Nanobody design against the MPN domain of NE1464

The starting design is a nanobody (VHH) of 117 residues: QLQLVESGGGLVQAGGSLRLSCTASGSVWLMGWFRQGPGKEREFVAVIFTEDGETYYVDSVKGRFTISRDNAKNTLYLQMNSLKSEDTAVYYCAAVDNGPVIPKYYWGKGTRVTVSS

Its target is the MPN domain of UPF0758 protein NE1464 from Nitrosomonas europaea: IMDSPQSVRNYLCLSLKGKPYEVFVGIFLDARHRTIVTEELFNGTLTQASVYPREVVKRALYHNAAAMIFAHNHPSGIAEPSTADEILTQSLKQALALVDVKVLDHFVIGSSEVVSFAERGLI

A model of the two together, with the target as the first chain:
Amino acid sequence: IMDSPQSVRNYLCLSLKGKPYEVFVGIFLDARHRTIVTEELFNGTLTQASVYPREVVKRALYHNAAAMIFAHNHPSGIAEPSTADEILTQSLKQALALVDVKVLDHFVIGSSEVVSFAERGLI
Amino acid sequence: QLQLVESGGGLVQAGGSLRLSCTASGSVWLMGWFRQGPGKEREFVAVIFTEDGETYYVDSVKGRFTISRDNAKNTLYLQMNSLKSEDTAVYYCAAVDNGPVIPKYYWGKGTRVTVSS
Repeated sequence: IMDSPQSVRNYLCLSLKGKPYEVFVGIFLDARHRTIVTEELFNGTLTQASVYPREVVKRALYHNAAAMIFAHNHPSGIAEPSTADEILTQSLKQALALVDVKVLDHFVIGSSEVVSFAERGLI
Repeated sequence: QLQLVESGGGLVQAGGSLRLSCTASGSVWLMGWFRQGPGKEREFVAVIFTEDGETYYVDSVKGRFTISRDNAKNTLYLQMNSLKSEDTAVYYCAAVDNGPVIPKYYWGKGTRVTVSS
């Protein structure tokens, strides 16, 4: 169970750091923000069309989630969010808002750092 | 531009029933009903996925409301039974189209449902 921001960051770093391809992960949370499940939503070359909002919405409803956290790695090791990451995140946020699921953050995992959308004011 | 037209709202006694309908003019992957009660934020009520017909409901309406869709008429329905005063709200039809890159979200103008005690 990932009950703190630091434990979430630690889990994501251990799971995603150093992979040679992009992995996009969704962490589904209950109303108390406790982890229900973590799912790999996509792997390969990430674009704004690679993670399908309809699939994410269906998964959130299936798990009866109240909130989500997203994460993905950059194989380059550079954790700076791309324009595509920002567009995808906004698209997912809008889709999930329709069914009352809040997107709390999106983490980008690099080789030496982790960037939070929330801390950058991007979410 | 996708167009959504709602109908079926009105005044009804508690315990009664109403059927809302909404017609859509385009290809969509999600349709649903949402409502905004007095002094409250808009909330989802029920949604249906057009590909497989799966439905999901907010807990407060489960067993009382049924969402369905007539694919031939491109019409969404919400059958509301056992209505309570808490169901009083403006009900909105909404849809998400199959945009090639970024999906677009569409809302109707709403139809008022008033449940009197």

The nanobody sits on a mostly helical surface. Binder F34, F44, V47, Y105 and W107 gather around the hydrophobic target residues L98 and V99. Binder W29 lies against target R54, and binder F49 against target K58 and L61, while binder D52 and E54 form salt bridges to that lysine. Numbering is sequential along each chain and follows no antibody scheme. All structures and binding outcomes here come from computational prediction, and none has been measured. Each candidate is compared with the baseline, the best design so far.

1. W29F shrinks the binder's aromatic side chain that rests on target R54. Predicted affinity falls sharply, and the starting design remains the baseline. The variant cannot be placed reliably on the target. Tryptophan's broad ring system may suit an arginine neighbour better than a phenyl ring does.

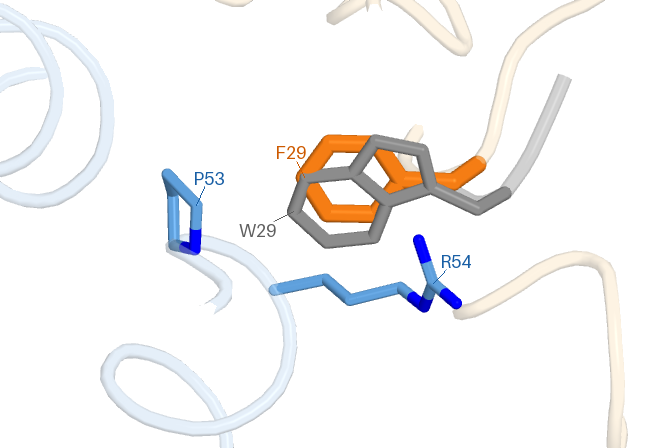
W29F beside target P53 and R54, with the old side chain in gray, the new one in orange and target residues in blue. Each close-up shows one of several predicted models, with close polar atoms joined by dashes; the discussion ignores those that don't recur across predictions.

2. I102L moves the branch point of a side chain that contacts target I87. The predicted effect is positive, and the mutation enters the baseline. The leucine only grazes target S91, and binder V101 loses its contact with target Q48, so the contacts do not explain the gain.

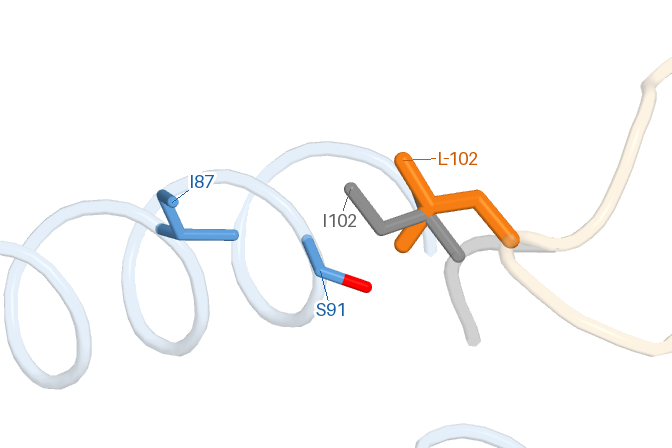
I102L with target I87 and S91.

3. W29M replaces the ring on target R54 with a flexible chain, and P103E puts an acid in place of a proline that skims target S91. Predicted affinity falls, and neither is kept. The methionine still meets target R54, the glutamate lies against target P53 and hydrogen-bonds to the R54 backbone, and binder V101 regains target Q48. Losing the ring or the proline's rigidity may outweigh these additions, but the two effects cannot be separated.

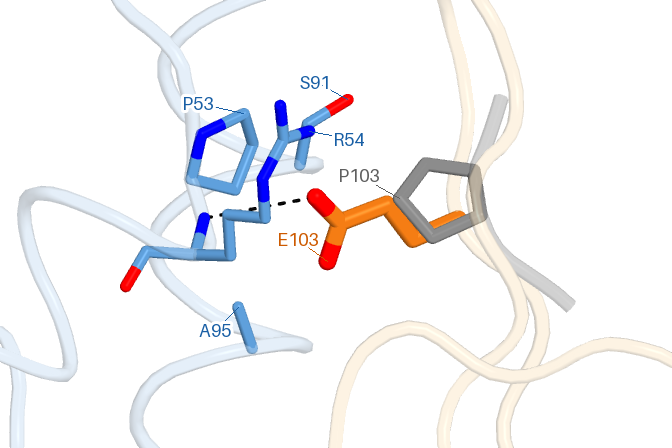
P103E with target P53, R54, S91 and A95.

4. K104R exchanges one positive side chain for another at a position with no lasting target contact. Predicted affinity rises, so the baseline now carries I102L and K104R. The arginine has no steady partner on the target either, which leaves the benefit unexplained.

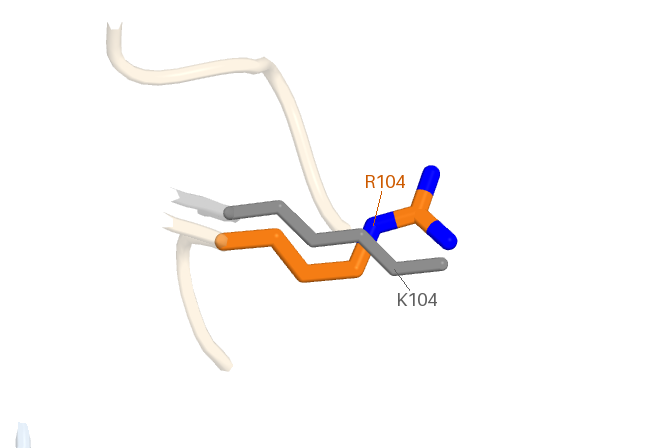
K104R, with no target residue near enough to be drawn.

5. Y105L replaces a tyrosine that lies across target Q94, A95 and L98 and hydrogen-bonds to the A95 backbone. The predicted effect is strongly negative, and the baseline stands. The leucine touches target Q94 and L98 and makes a backbone hydrogen bond to Q94. Binder W29 gains target A95, and binder L30 and V47 gain target L98. However, binder F44 loses target L61 and its backbone hydrogen bond to target D100, and binder Y56 loses target K58. The interface seems to shift, at a net cost in this sequence.

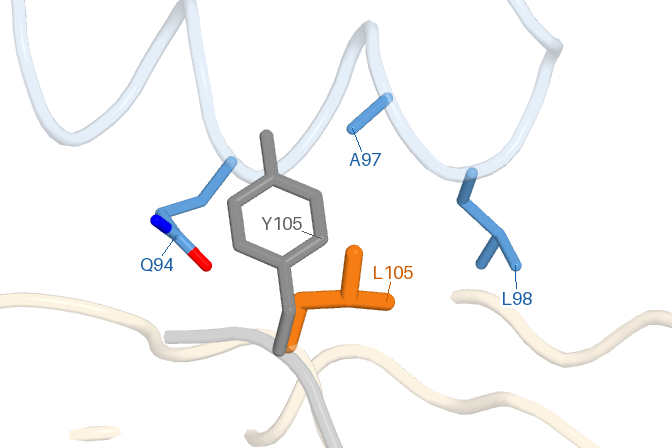
Y105L with target Q94, A97 and L98.

6. Y56R puts a positive charge where a tyrosine touches target K58, L61 and Y62, while Y105V shortens the residue on target Q94, A95 and L98. Predicted affinity drops steeply, and both are discarded. No dependable binding arrangement emerges. Repulsion from target K58 and lost packing around target L98 are both plausible causes.

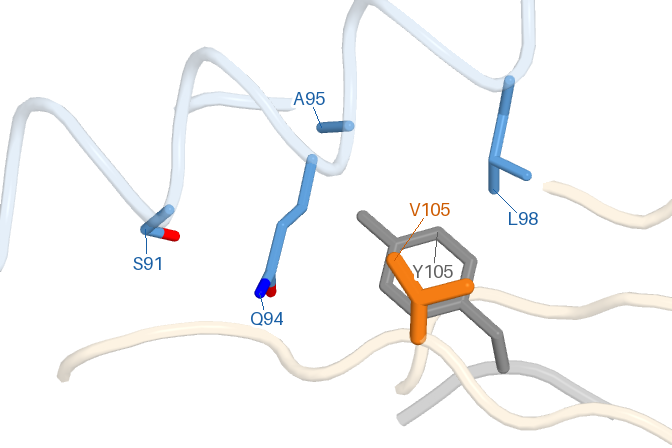
Y105V with target S91, Q94, A95 and L98.

7. E51D shortens an acid that forms a salt bridge with target R54, and V101E adds an acid at a position without a stable target contact. Predicted affinity is essentially unchanged, and the baseline is retained. The aspartate pairs with target R54 and K58 but also comes close to the negative target E55. Binder E101 finds no steady partner, and binder Y56 loses target K58. The gains and losses may cancel.

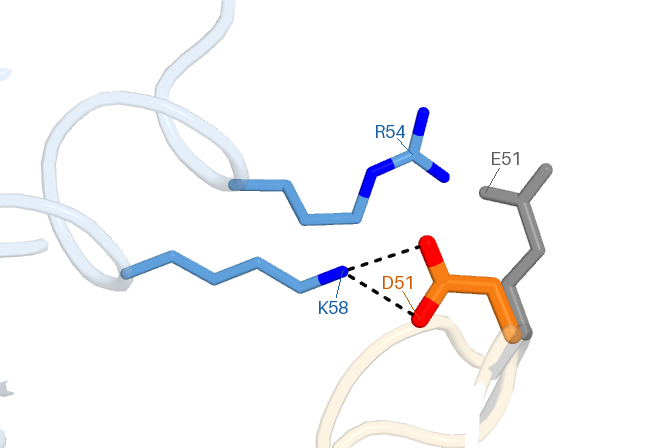
E51D with target R54 and K58.

8. W29F and Y105L together alter the tryptophan on target P53 and R54 and the tyrosine on target Q94, A95 and L98. The result is a large fall in predicted affinity, and the pair is dropped. The binder's position is too uncertain to assign contacts. Each mutation has been costly alone, and apparently neither makes up for the other.

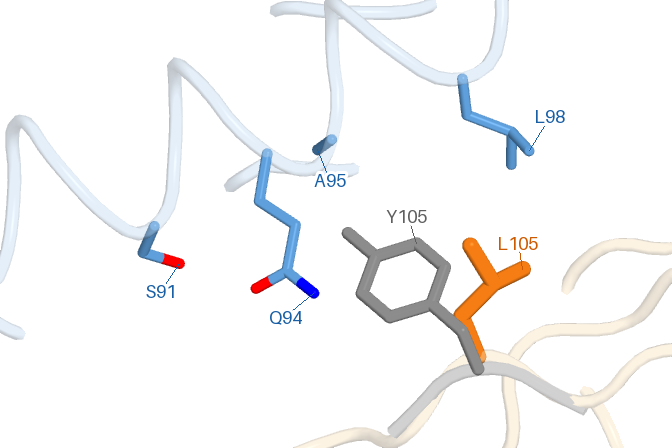
Y105L with target S91, Q94, A95 and L98.

9. F49L removes an aromatic ring nestled among target R54, V57, K58 and L61. The predicted effect is heavily negative, so the phenylalanine stays. The modelled complex is unreliable. Leucine is also hydrophobic, but it probably lacks the reach and flat face needed to cover this stretch of helix.

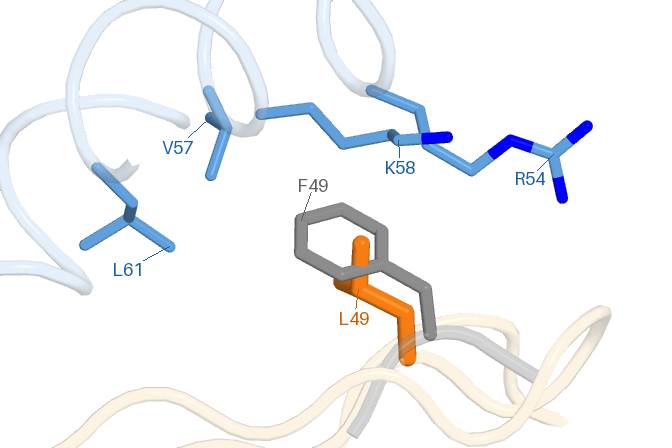
F49L with target R54, V57, K58 and L61.

10. F49W enlarges that same ring, and E54V removes a binder acid that pairs with target K58. Predicted affinity falls far below the baseline, which is kept. No trustworthy placement is found. Tryptophan may crowd the site, the salt bridge may be missed, or both.

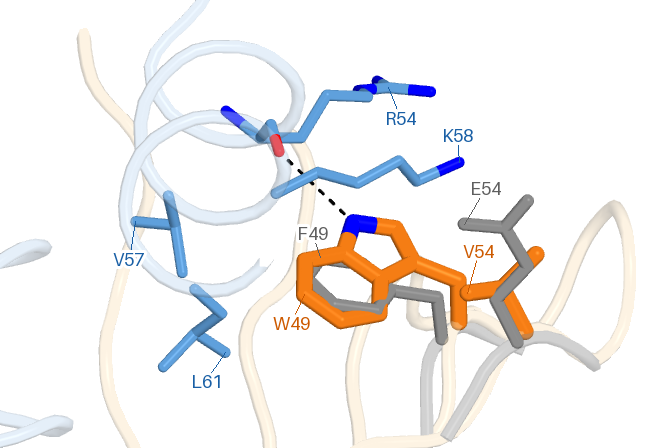
F49W and E54V with target R54, V57, K58 and L61.

11. L102I restores the starting residue where leucine now rests against target S91. The predicted effect is negative, and leucine is retained. Isoleucine only brushes target S91 and Q94. The result agrees with candidate 2 and suggests that branching farther from the backbone fits better here.

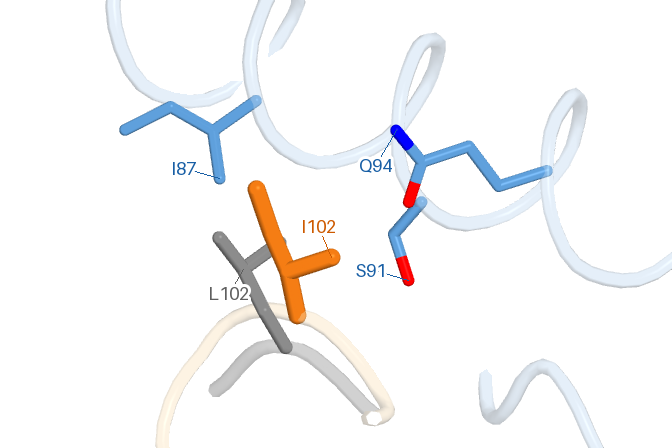
L102I with target I87, S91 and Q94.

12. W29K swaps the ring on target P53 and R54 for a positive chain, and E51Y replaces the acid paired with that arginine. Predicted affinity falls sharply, and neither mutation goes forward. The variant has no well-defined position on the target. A likely reading is that target R54 loses favorable partners and faces a like charge, though the share of each mutation is unknown.

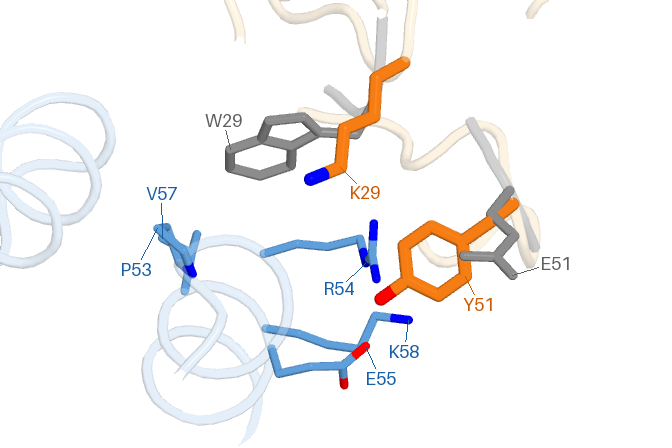
W29K and E51Y with target P53, R54, E55, V57 and K58.

13. V101I slightly enlarges a residue that has no persistent contact with the target. The predicted effect is about neutral, and valine stays. Isoleucine does not settle against the target either, so its extra carbon presumably adds little.

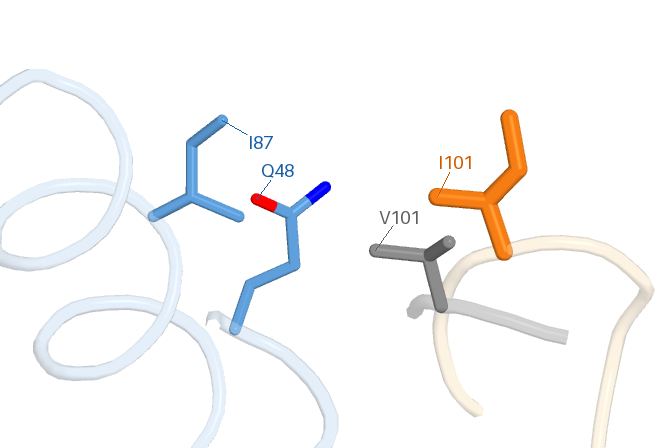
V101I with target Q48 and I87.

14. P103V replaces a proline now touching target P53, and Y105L replaces the tyrosine on target Q94, A95 and L98. Predicted affinity rises, and both join I102L and K104R in the baseline. Binder V103 contacts target S91 and makes a backbone hydrogen bond to it. Binder L105 does the same with target Q94 and also touches A97 and L98. Binder W29 gains target A95, and binder L30 gains target L98. Binder F44 trades its hydrogen bond to target D100 for packing and leaves target L61, while binder Y56 leaves target K58. Y105L alone was strongly negative on the same baseline, so adding P103V makes the difference. Unlike proline, valine has a backbone NH and no constraining ring, which may let the loop settle along the helix. P103V is not tested alone.

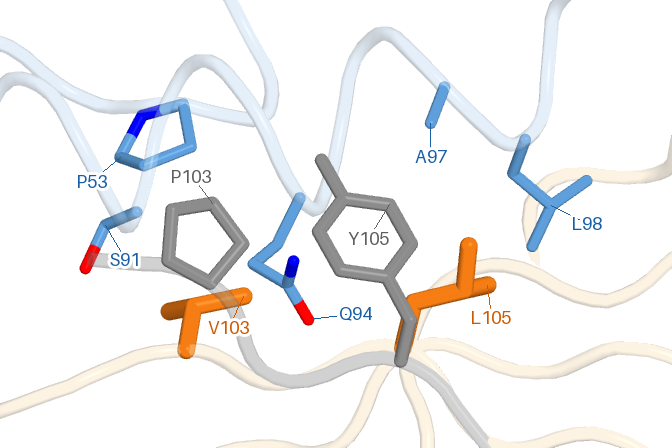
P103V and Y105L with target P53, S91, Q94, A97 and L98.

15. W29F is applied where the tryptophan now spans target P53, R54 and A95. The predicted effect is strongly negative, and the baseline holds. Phenylalanine keeps target P53 and R54 but loses A95, and binder F44 loses target D100. The smaller ring seems unable to bridge the two helical segments.

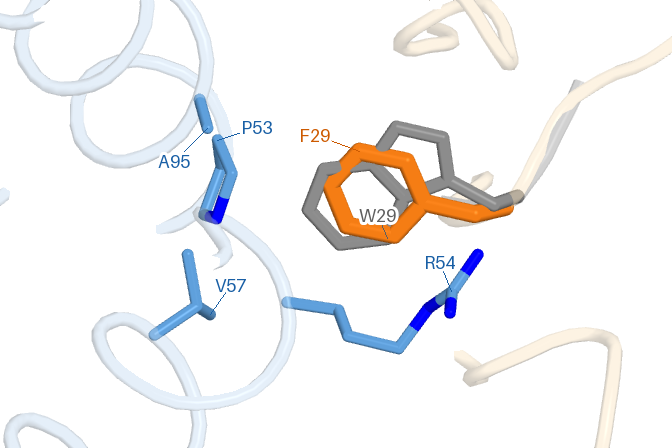
W29F with target P53, R54, V57 and A95.

16. V96L lengthens a binder side chain that sits against target A95 and L98. Predicted affinity falls, so valine is kept. Leucine touches the same residues, and the contacts give no clear explanation, although crowding is possible.

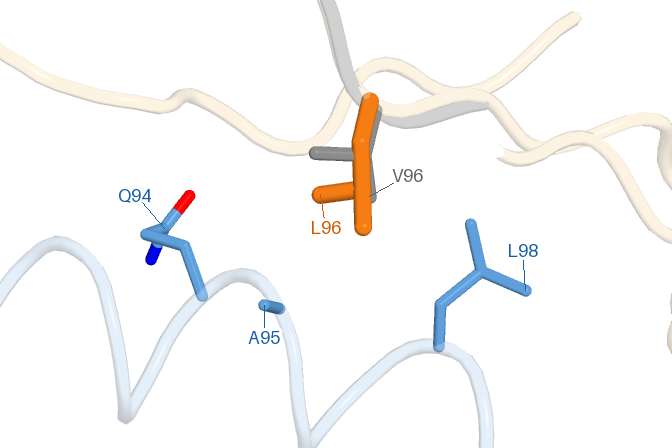
V96L with target Q94, A95 and L98.

The best design overall is candidate 14, carrying I102L, P103V, K104R and Y105L: QLQLVESGGGLVQAGGSLRLSCTASGSVWLMGWFRQGPGKEREFVAVIFTEDGETYYVDSVKGRFTISRDNAKNTLYLQMNSLKSEDTAVYYCAAVDNGPVLVRLYWGKGTRVTVSS

Its predicted affinity is far above that of the starting design, and its interface is modelled with confidence.

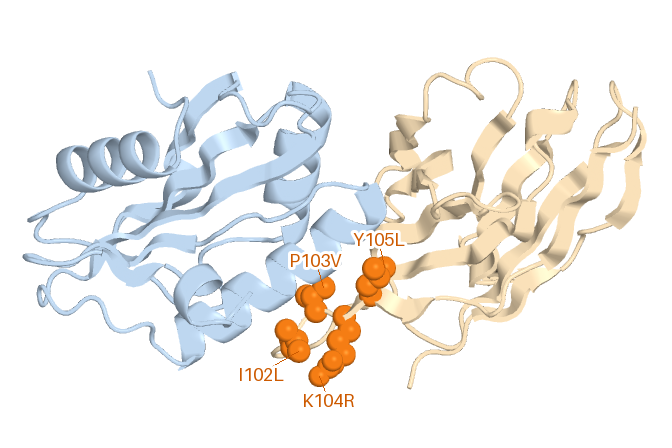
The final complex, with the target in pale blue, the binder in pale orange and the side chains that differ from the start as orange spheres.

Along the target helix from P53 to L61, the predictions favor aromatic rings flanked by acids. Tryptophan is preferred at binder position 29 and phenylalanine at 49, while binder E51 pairs with target R54, and binder D52 and E54 with target K58. Around target L98 and V99, the favored design presents a hydrophobic surface from binder L30, F34, F44, V47, A94 and V96.

Along the target helix from Q90 to L98, the predictions favor aliphatic residues at binder positions 102, 103 and 105: leucine, valine and leucine, with the last two also making backbone hydrogen bonds. Arginine is preferred to lysine at binder position 104 for no evident reason, and position 101 appears tolerant where tested.

The predictions argue against shrinking the binder's rings at 29 or 49, lengthening its valine at 96, or replacing its tyrosine at 105 while proline remains at 103. Adding positive charge or removing acids near target R54 and K58 also looks unfavorable, though that evidence comes only from paired mutations.